Biochemist: A tryptophan sits amid leucines and arginines on a helical face of our target, arsenate reductase (glutaredoxin) from Gammaproteobacteria. A 93-residue minibinder is designed against that face.

The target sequence is: MCLINIYHNPKCSKSRKTLEILRKKKKKPKVIHYLIETPKDFELIRIANMLNKKVSEIVRVKDISIERERLLLSMDNYSISRWLSDNPKYIERPIVINHKKNKAVICRPPEKVLEVL

The starting binder is: QSSHKSLLDELFDFVDAIKTDGAQRALDRLMEAAARESGDDDGEERRQREELRRAFRQARNAEEKQRLLPRIARFVKNVMRRSDERRRASHHQ

Predicted complex (target, then binder):
Amino acid sequence: MCLINIYHNPKCSKSRKTLEILRKKKKKPKVIHYLIETPKDFELIRIANMLNKKVSEIVRVKDISIERERLLLSMDNYSISRWLSDNPKYIERPIVINHKKNKAVICRPPEKVLEVL
Amino acid sequence: QSSHKSLLDELFDFVDAIKTDGAQRALDRLMEAAARESGDDDGEERRQREELRRAFRQARNAEEKQRLLPRIARFVKNVMRRSDERRRASHHQ
């Protein structure tokens, strides 16, 4: 069974580089195309917890206005996770989870993936 | 997946529209989304929605509309919180 998952966007250069690093390290990650196979709200909460982050911290804020960001920061995790599940383009990427080590990381820069291997 | 925009999406759209000619339509969509989130039977939330819609319609300019934003956002946040509590409670039944 694959113990490493990558939440991948093939149009994102950092996501592609991260996957390349995993393959050069001879890892066989499960590639989750989260824009198509979108995580459910409870899965997003679990991912954020594994990252030691609030769900608000896995939102791509550079694509939203300062006023929207302010509102988002005032919302609870459940509300944000439901929104992200319905709007997966705002999920920060790539996220790598190593289930064997029970560790997760947002690979920005891509080399951060080495922290969970 | 629902064919309707989520409550938080409608709030974001309203914030983007609040200084435009579309502000009232965006508020109406937001209040409709709040009603869907709450269900049919919360009379207090219905009264609050009606009060907010009336206050917004009576606002004379964009500045007065903007001053209502904190009240509207607080209402929406409360609706979402109560809905999430109901969803979590029903999953434990």

Structural biologist: Every structure and outcome here is a computed prediction, and none is an experimental measurement. The binder meets the target mainly through its first and fourth helices. Each step edits the incumbent, the best binder so far.

Biochemist: Binder Arg88, in helix 4, rests against target Tyr78. In what direction, if any, would Arg88Met move binding?

Structural biologist: It is predicted to stay put, so the incumbent stands. Methionine also lies against Tyr78, suggesting that this contact needs no positive charge.

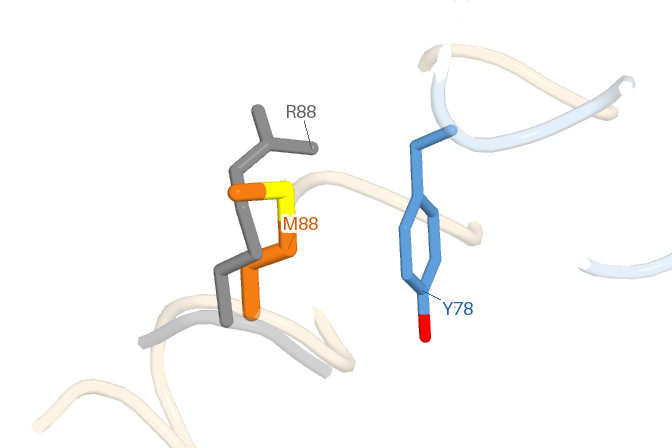
Arg88Met beside target Tyr78, with the old side chain gray, the new one orange and target residues blue. Each close-up shows one of several predicted models, with close polar atoms joined by dashes; the description keeps to bonds found in a majority of the models.

Biochemist: Binder Asp16 forms a salt bridge with target Arg68, Leu69 grazes target Glu67, and Lys77 contacts target Ser74 and Met75, hydrogen bonding to the serine's backbone. How would the binder fare with Asp16Glu, Leu69Gln and Lys77His?

Structural biologist: Worse than the incumbent, by prediction, so the edits are dropped. No reliable pose emerges, and the loss cannot be assigned to any one edit.

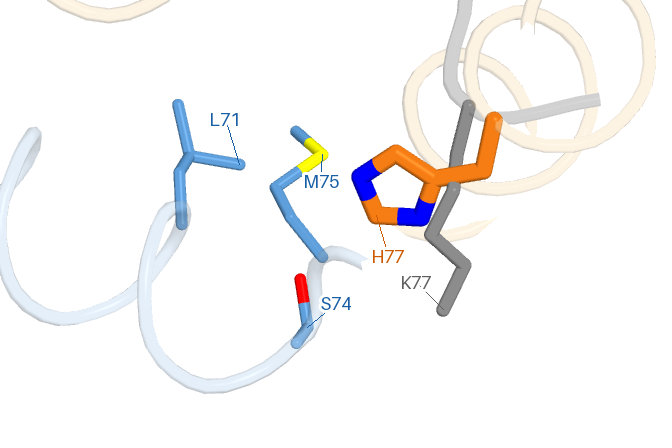
Lys77His with target Leu71, Ser74 and Met75.

Biochemist: Binder Leu30, in helix 2, has no lasting contact with the target. Weaker or stronger with Leu30Phe?

Structural biologist: Stronger in the prediction, and this becomes the incumbent. Phenylalanine makes no lasting contact either, but the pose shifts. Binder Leu8 gains target Arg82, Phe12 gains target Met75, and Asp16 hydrogen bonds to target Ser65. Binder Asp9 loses its bond to target Trp83, and Lys77 its packing against target Ser74 and Met75. The larger ring may act indirectly, altering how the binder's helices sit together.

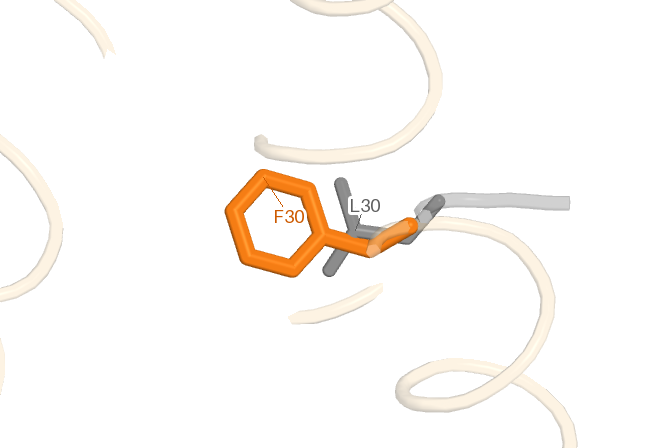
Leu30Phe, with no target residue near enough to be drawn.

Biochemist: Binder Lys77, in helix 4, now leans on target Asp76. Does the Lys77Phe variant outperform the incumbent?

Structural biologist: No, it is predicted to underperform by far and is discarded. The complex has no dependable pose. Perhaps a rigid, uncharged ring suits this acidic loop less than a flexible, positive lysine.

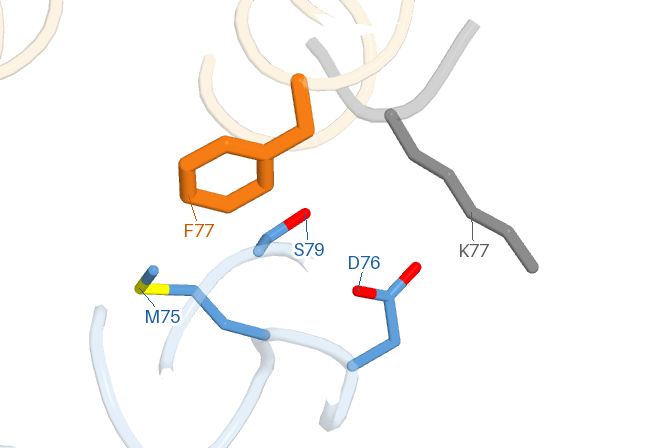
Lys77Phe with target Met75, Asp76 and Ser79.

Biochemist: In binder helix 1, Phe12 nestles among target Arg68, Leu71, Leu72, Met75 and Trp83. Binder Val15 touches target Glu67 and Leu71, while Asp40, in a binder loop, has no steady partner. What is the impact of Phe12Leu, Val15Leu and Asp40Pro?

Structural biologist: Strongly negative, as computed, so the incumbent stays. In a shifted pose, binder Leu12 keeps those neighbours except Met75 and adds a backbone hydrogen bond to target Arg68, which the new Leu15 also touches. These contacts neither explain so large a loss nor single out an edit.

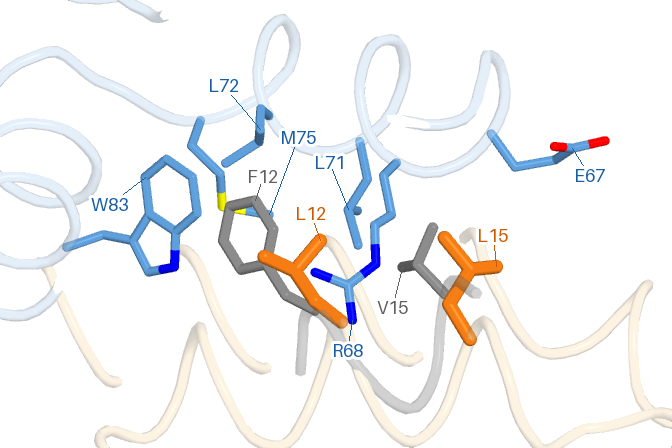
Phe12Leu and Val15Leu with target Glu67, Arg68, Leu71, Leu72, Met75 and Trp83.

Biochemist: Binder Lys19 pairs with target Glu67, and binder Pro70 skims target Ser74. Asp84, in binder helix 4, hydrogen bonds to target Tyr78 and forms a salt bridge with target Arg82. Up, down or flat after Lys19Asn, Pro70Glu and Asp84Tyr?

Structural biologist: Predicted binding goes up, and all three edits enter the incumbent. The pose moves, and binder Asn19 and Glu70 hold no contacts, while Tyr84 settles against target Phe42, Ile45 and Tyr78. Covering that hydrophobic patch with a ring plausibly helps, though this step cannot divide the credit.

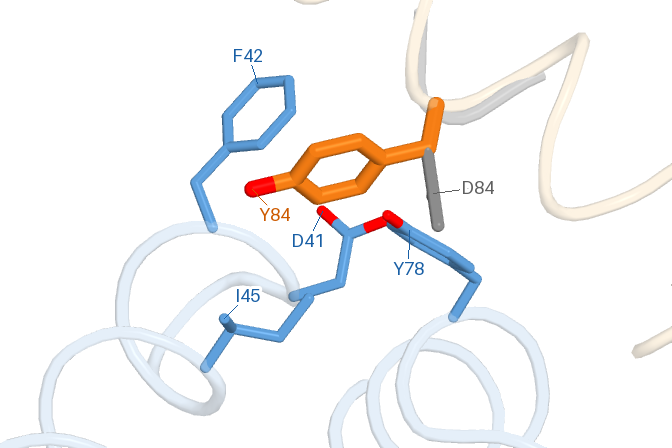
Asp84Tyr with target Asp41, Phe42, Ile45 and Tyr78, the old binder overlaid on the new pose.

Biochemist: With binder Tyr84 on that patch, which way, if any, would Tyr84Arg move binding?

Structural biologist: Steeply downward in the prediction, so tyrosine stays. Arginine keeps only target Tyr78, and binder Asp13 loses its salt bridge to target Arg68. This lone edit suggests that the ring's reach to target Phe42 and Ile45 matters.

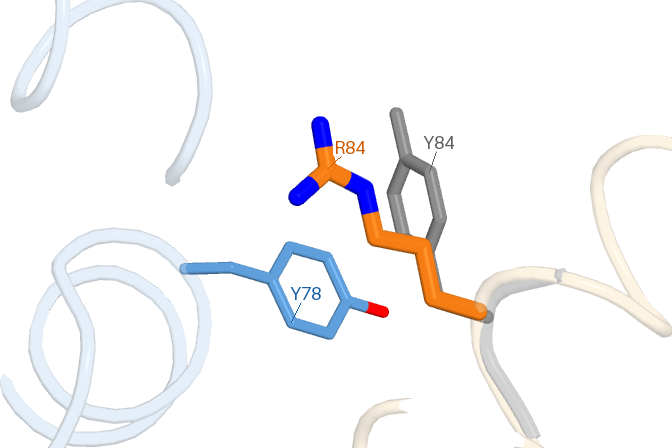
Tyr84Arg beside target Tyr78, the old binder overlaid on the new pose.

Biochemist: Binder Glu37 and Arg87 form salt bridges with target Arg82 and Asp41, respectively, and binder Val76 touches target Met75. How would the binder fare with Glu37Asn, Val76Ile and Arg87Gln?

Structural biologist: Far worse, as modelled, and the edits are dropped. No trustworthy pose appears. Removing the charges behind two salt bridges could be responsible, but no edit is isolated.

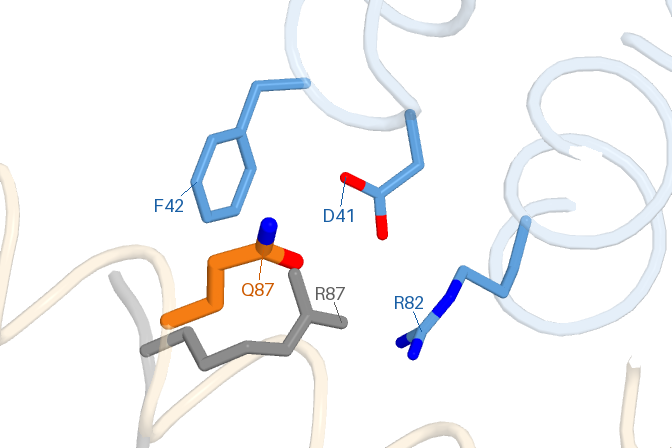
Arg87Gln with target Asp41, Phe42 and Arg82, the variant overlaid on the earlier pose.

Biochemist: Along binder helix 4, Lys77 meets target Met75 and Asp76, Arg81 meets target Tyr78, and His91 brushes target Phe42. Weaker or stronger with Lys77Tyr, Arg81Met and His91Val?

Structural biologist: Much weaker by prediction, so the incumbent holds. Binder Tyr77 keeps only target Asp76, Met81 retains target Tyr78, Val91 has no partner, and Tyr84 loses target Ile45. A ring at 77 again accompanies a loss, though the other edits may contribute.

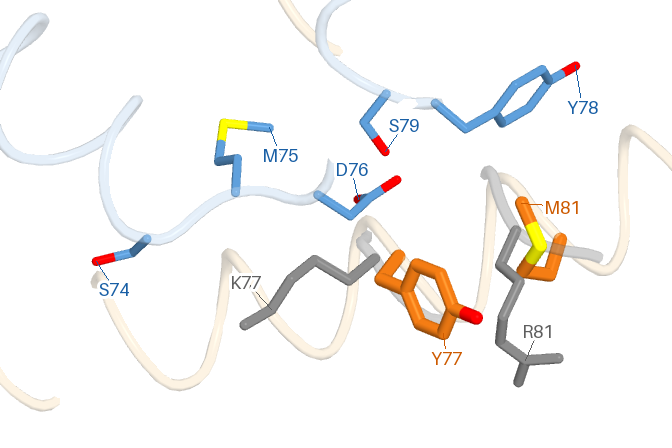
Lys77Tyr and Arg81Met with target Ser74, Met75, Asp76, Tyr78 and Ser79.

Biochemist: Binder Phe12 now sits among target Arg68, Leu71, Leu72 and Trp83. Does Phe12Leu alone outperform the incumbent?

Structural biologist: No, predicted performance is on par, and phenylalanine stays. Leucine touches the same residues, so aromaticity seems unnecessary here. The earlier loss involving Phe12Leu may reflect its companion edits or the different incumbent.

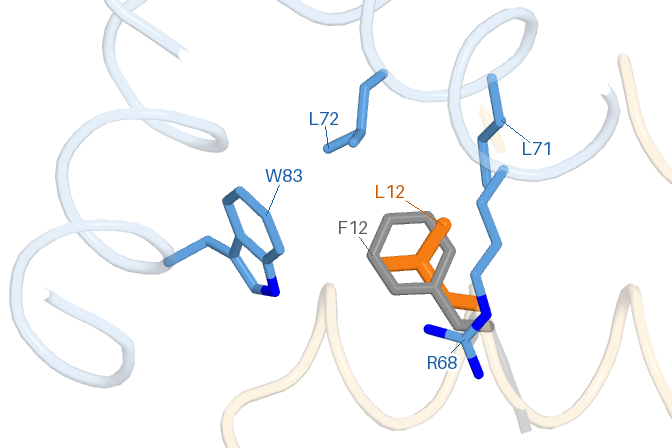
Phe12Leu with target Arg68, Leu71, Leu72 and Trp83.

Biochemist: Binder loop residues Lys5 and Asn19 have no regular partners, and His91 only grazes target Phe42. How would you describe the impact of Lys5Arg, Asn19Lys and His91Ala?

Structural biologist: Negligible, the prediction says, so nothing is adopted. None of the new side chains holds a contact. Lysine returns to 19 without evident cost, hinting that Lys19Asn matters little to the earlier gain.

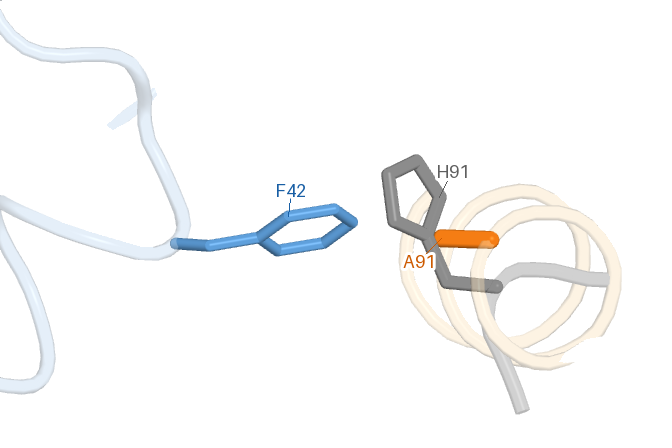
His91Ala beside target Phe42.

Biochemist: Binder Ser6, Leu8 and Arg81 lie against target Asp86, Trp83 and Tyr78, respectively. Up, down or flat after Ser6Glu, Leu8Ile and Arg81Lys?

Structural biologist: Far down, as computed, and the incumbent remains. The pose shifts: binder Ile8 keeps its partner, but Glu6 and Lys81 lose theirs, and binder Asp9 no longer hydrogen bonds to target Trp83 and Asn87. Repulsion between glutamate and target Asp86 is one possible cause among several.

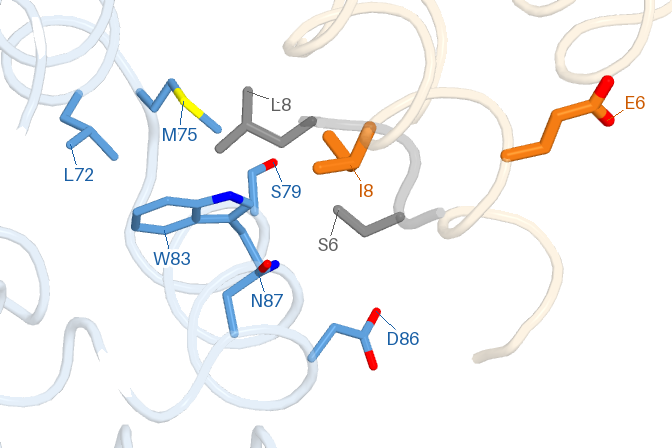
Leu8Ile and Ser6Glu with target Leu72, Met75, Ser79, Trp83, Asp86 and Asn87.

Biochemist: Binder Ser6 touches target Asp86, Leu11 touches target Leu71, and Tyr84 covers the hydrophobic patch. In what direction, if any, would Ser6Ile, Leu11Gln and Tyr84Lys move binding?

Structural biologist: Downward in the model, so they are set aside. In an altered pose, binder Ile6 loses its contact, Gln11 keeps its own, and Lys84 merely skims target Tyr78. Uncovering the patch probably contributes, as with arginine.

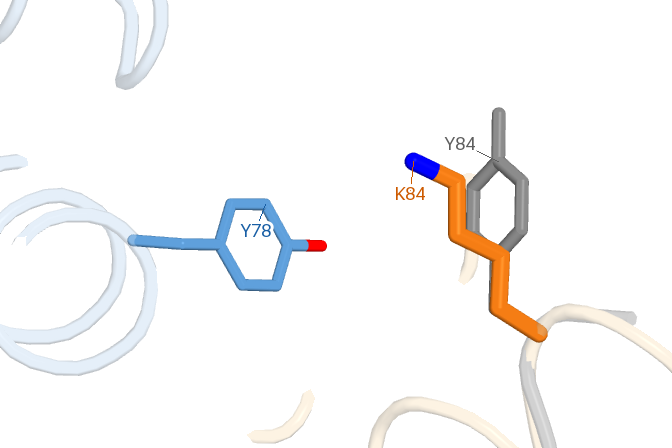
Tyr84Lys beside target Tyr78, the old binder overlaid on the new pose.

Biochemist: How would the binder fare with just Ser6Leu, at that loop contact with target Asp86?

Structural biologist: Far worse by prediction, so serine stays. Leucine still touches Asp86, yet binder Lys77, Arg81 and Tyr84 lose target Asp76, Tyr78 and Ile45, respectively. The local contact does not explain the loss, but added bulk may disturb how helix 4 sits.

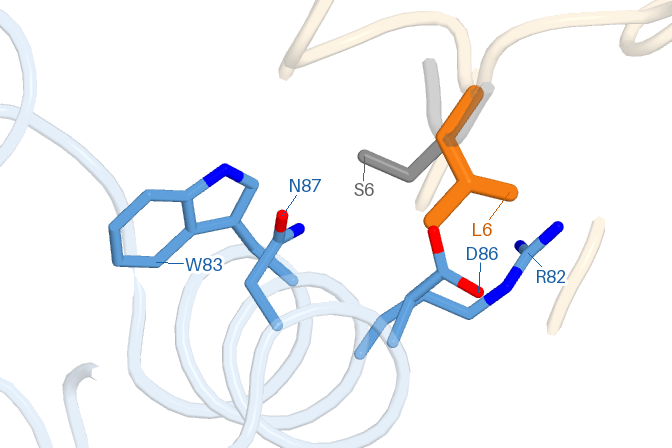
Ser6Leu with target Arg82, Trp83, Asp86 and Asn87.

Biochemist: Binder Phe12 contacts target Arg68, Leu71, Leu72 and Trp83. Binder Val76 and Lys77 share target Met75, and the lysine also reaches target Asp76. Weaker or stronger with Phe12Met, Val76Ile and Lys77Arg?

Structural biologist: Weaker, as predicted, and the incumbent stands. Binder Met12 misses target Leu71, Ile76 keeps target Met75, and Arg77 trades that methionine for a hydrogen bond to the backbone of target Ser74. Reduced packing may explain it, though no single edit can be blamed.

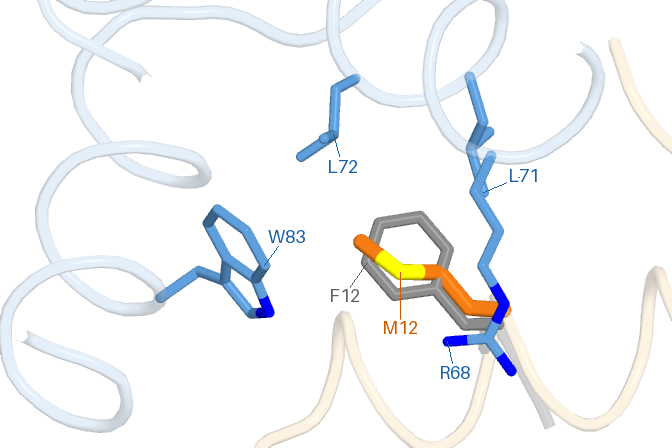
Phe12Met with target Arg68, Leu71, Leu72 and Trp83.

Biochemist: Gln1, at the binder's amino terminus, has no persistent target contact. Does Gln1Asn outperform the incumbent?

Structural biologist: No, it is computed to be on par and is not kept. Asparagine holds no contact either, which probably explains the indifference.

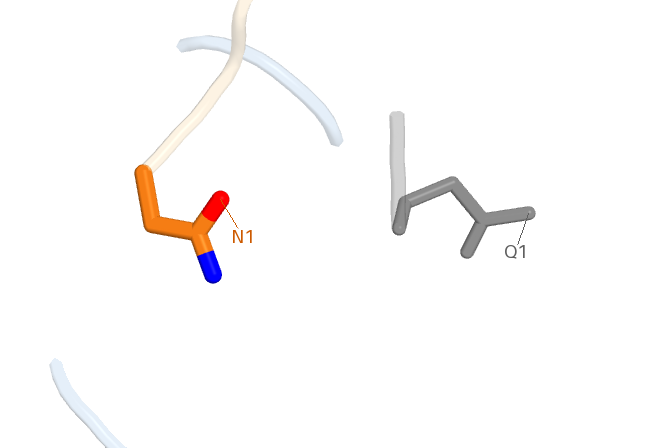
Gln1Asn, the old binder overlaid on the new pose, with no target residue near enough to be drawn.

Biochemist: Which design is best overall?

Structural biologist: The one carrying Lys19Asn, Leu30Phe, Pro70Glu and Asp84Tyr. It is predicted to bind far better than the start, with a confidently modelled interface.

Its sequence is: QSSHKSLLDELFDFVDAINTDGAQRALDRFMEAAARESGDDDGEERRQREELRRAFRQARNAEEKQRLLERIARFVKNVMRRSYERRRASHHQ

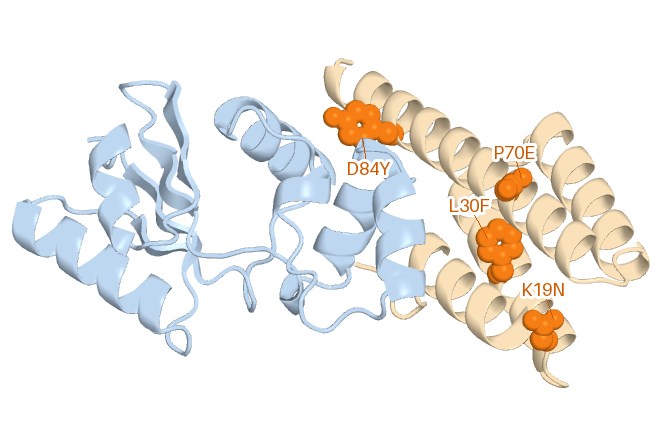
The final complex, with the target pale blue, the binder pale orange and side chains that differ from the start as orange spheres.

Biochemist: What does this target want from a binder?

Structural biologist: The predictions favor two hydrophobic contact areas bordered by polar pairs. On binder helix 1, Leu8, Leu11 and Phe12 cover target Leu71, Leu72 and Trp83, with leucine serving about as well at 12. On binder helix 4, Tyr84 covers target Phe42, Ile45 and Tyr78, with binder Met80 and Arg81 alongside. Around these, binder Asp9 hydrogen bonds to target Trp83 and Asn87, while binder Asp13 and Asp16 pair with target Arg68, Glu37 with target Arg82, and Arg87 with target Asp41, though none of these pairs is tested alone.

Elsewhere in the binder, the predictions favor phenylalanine at 30, a small serine at 6 and a flexible lysine at 77. They argue against a ring at 77, larger side chains at 6, a positive residue replacing Tyr84 and, less certainly, removing the charges at 37 and 87.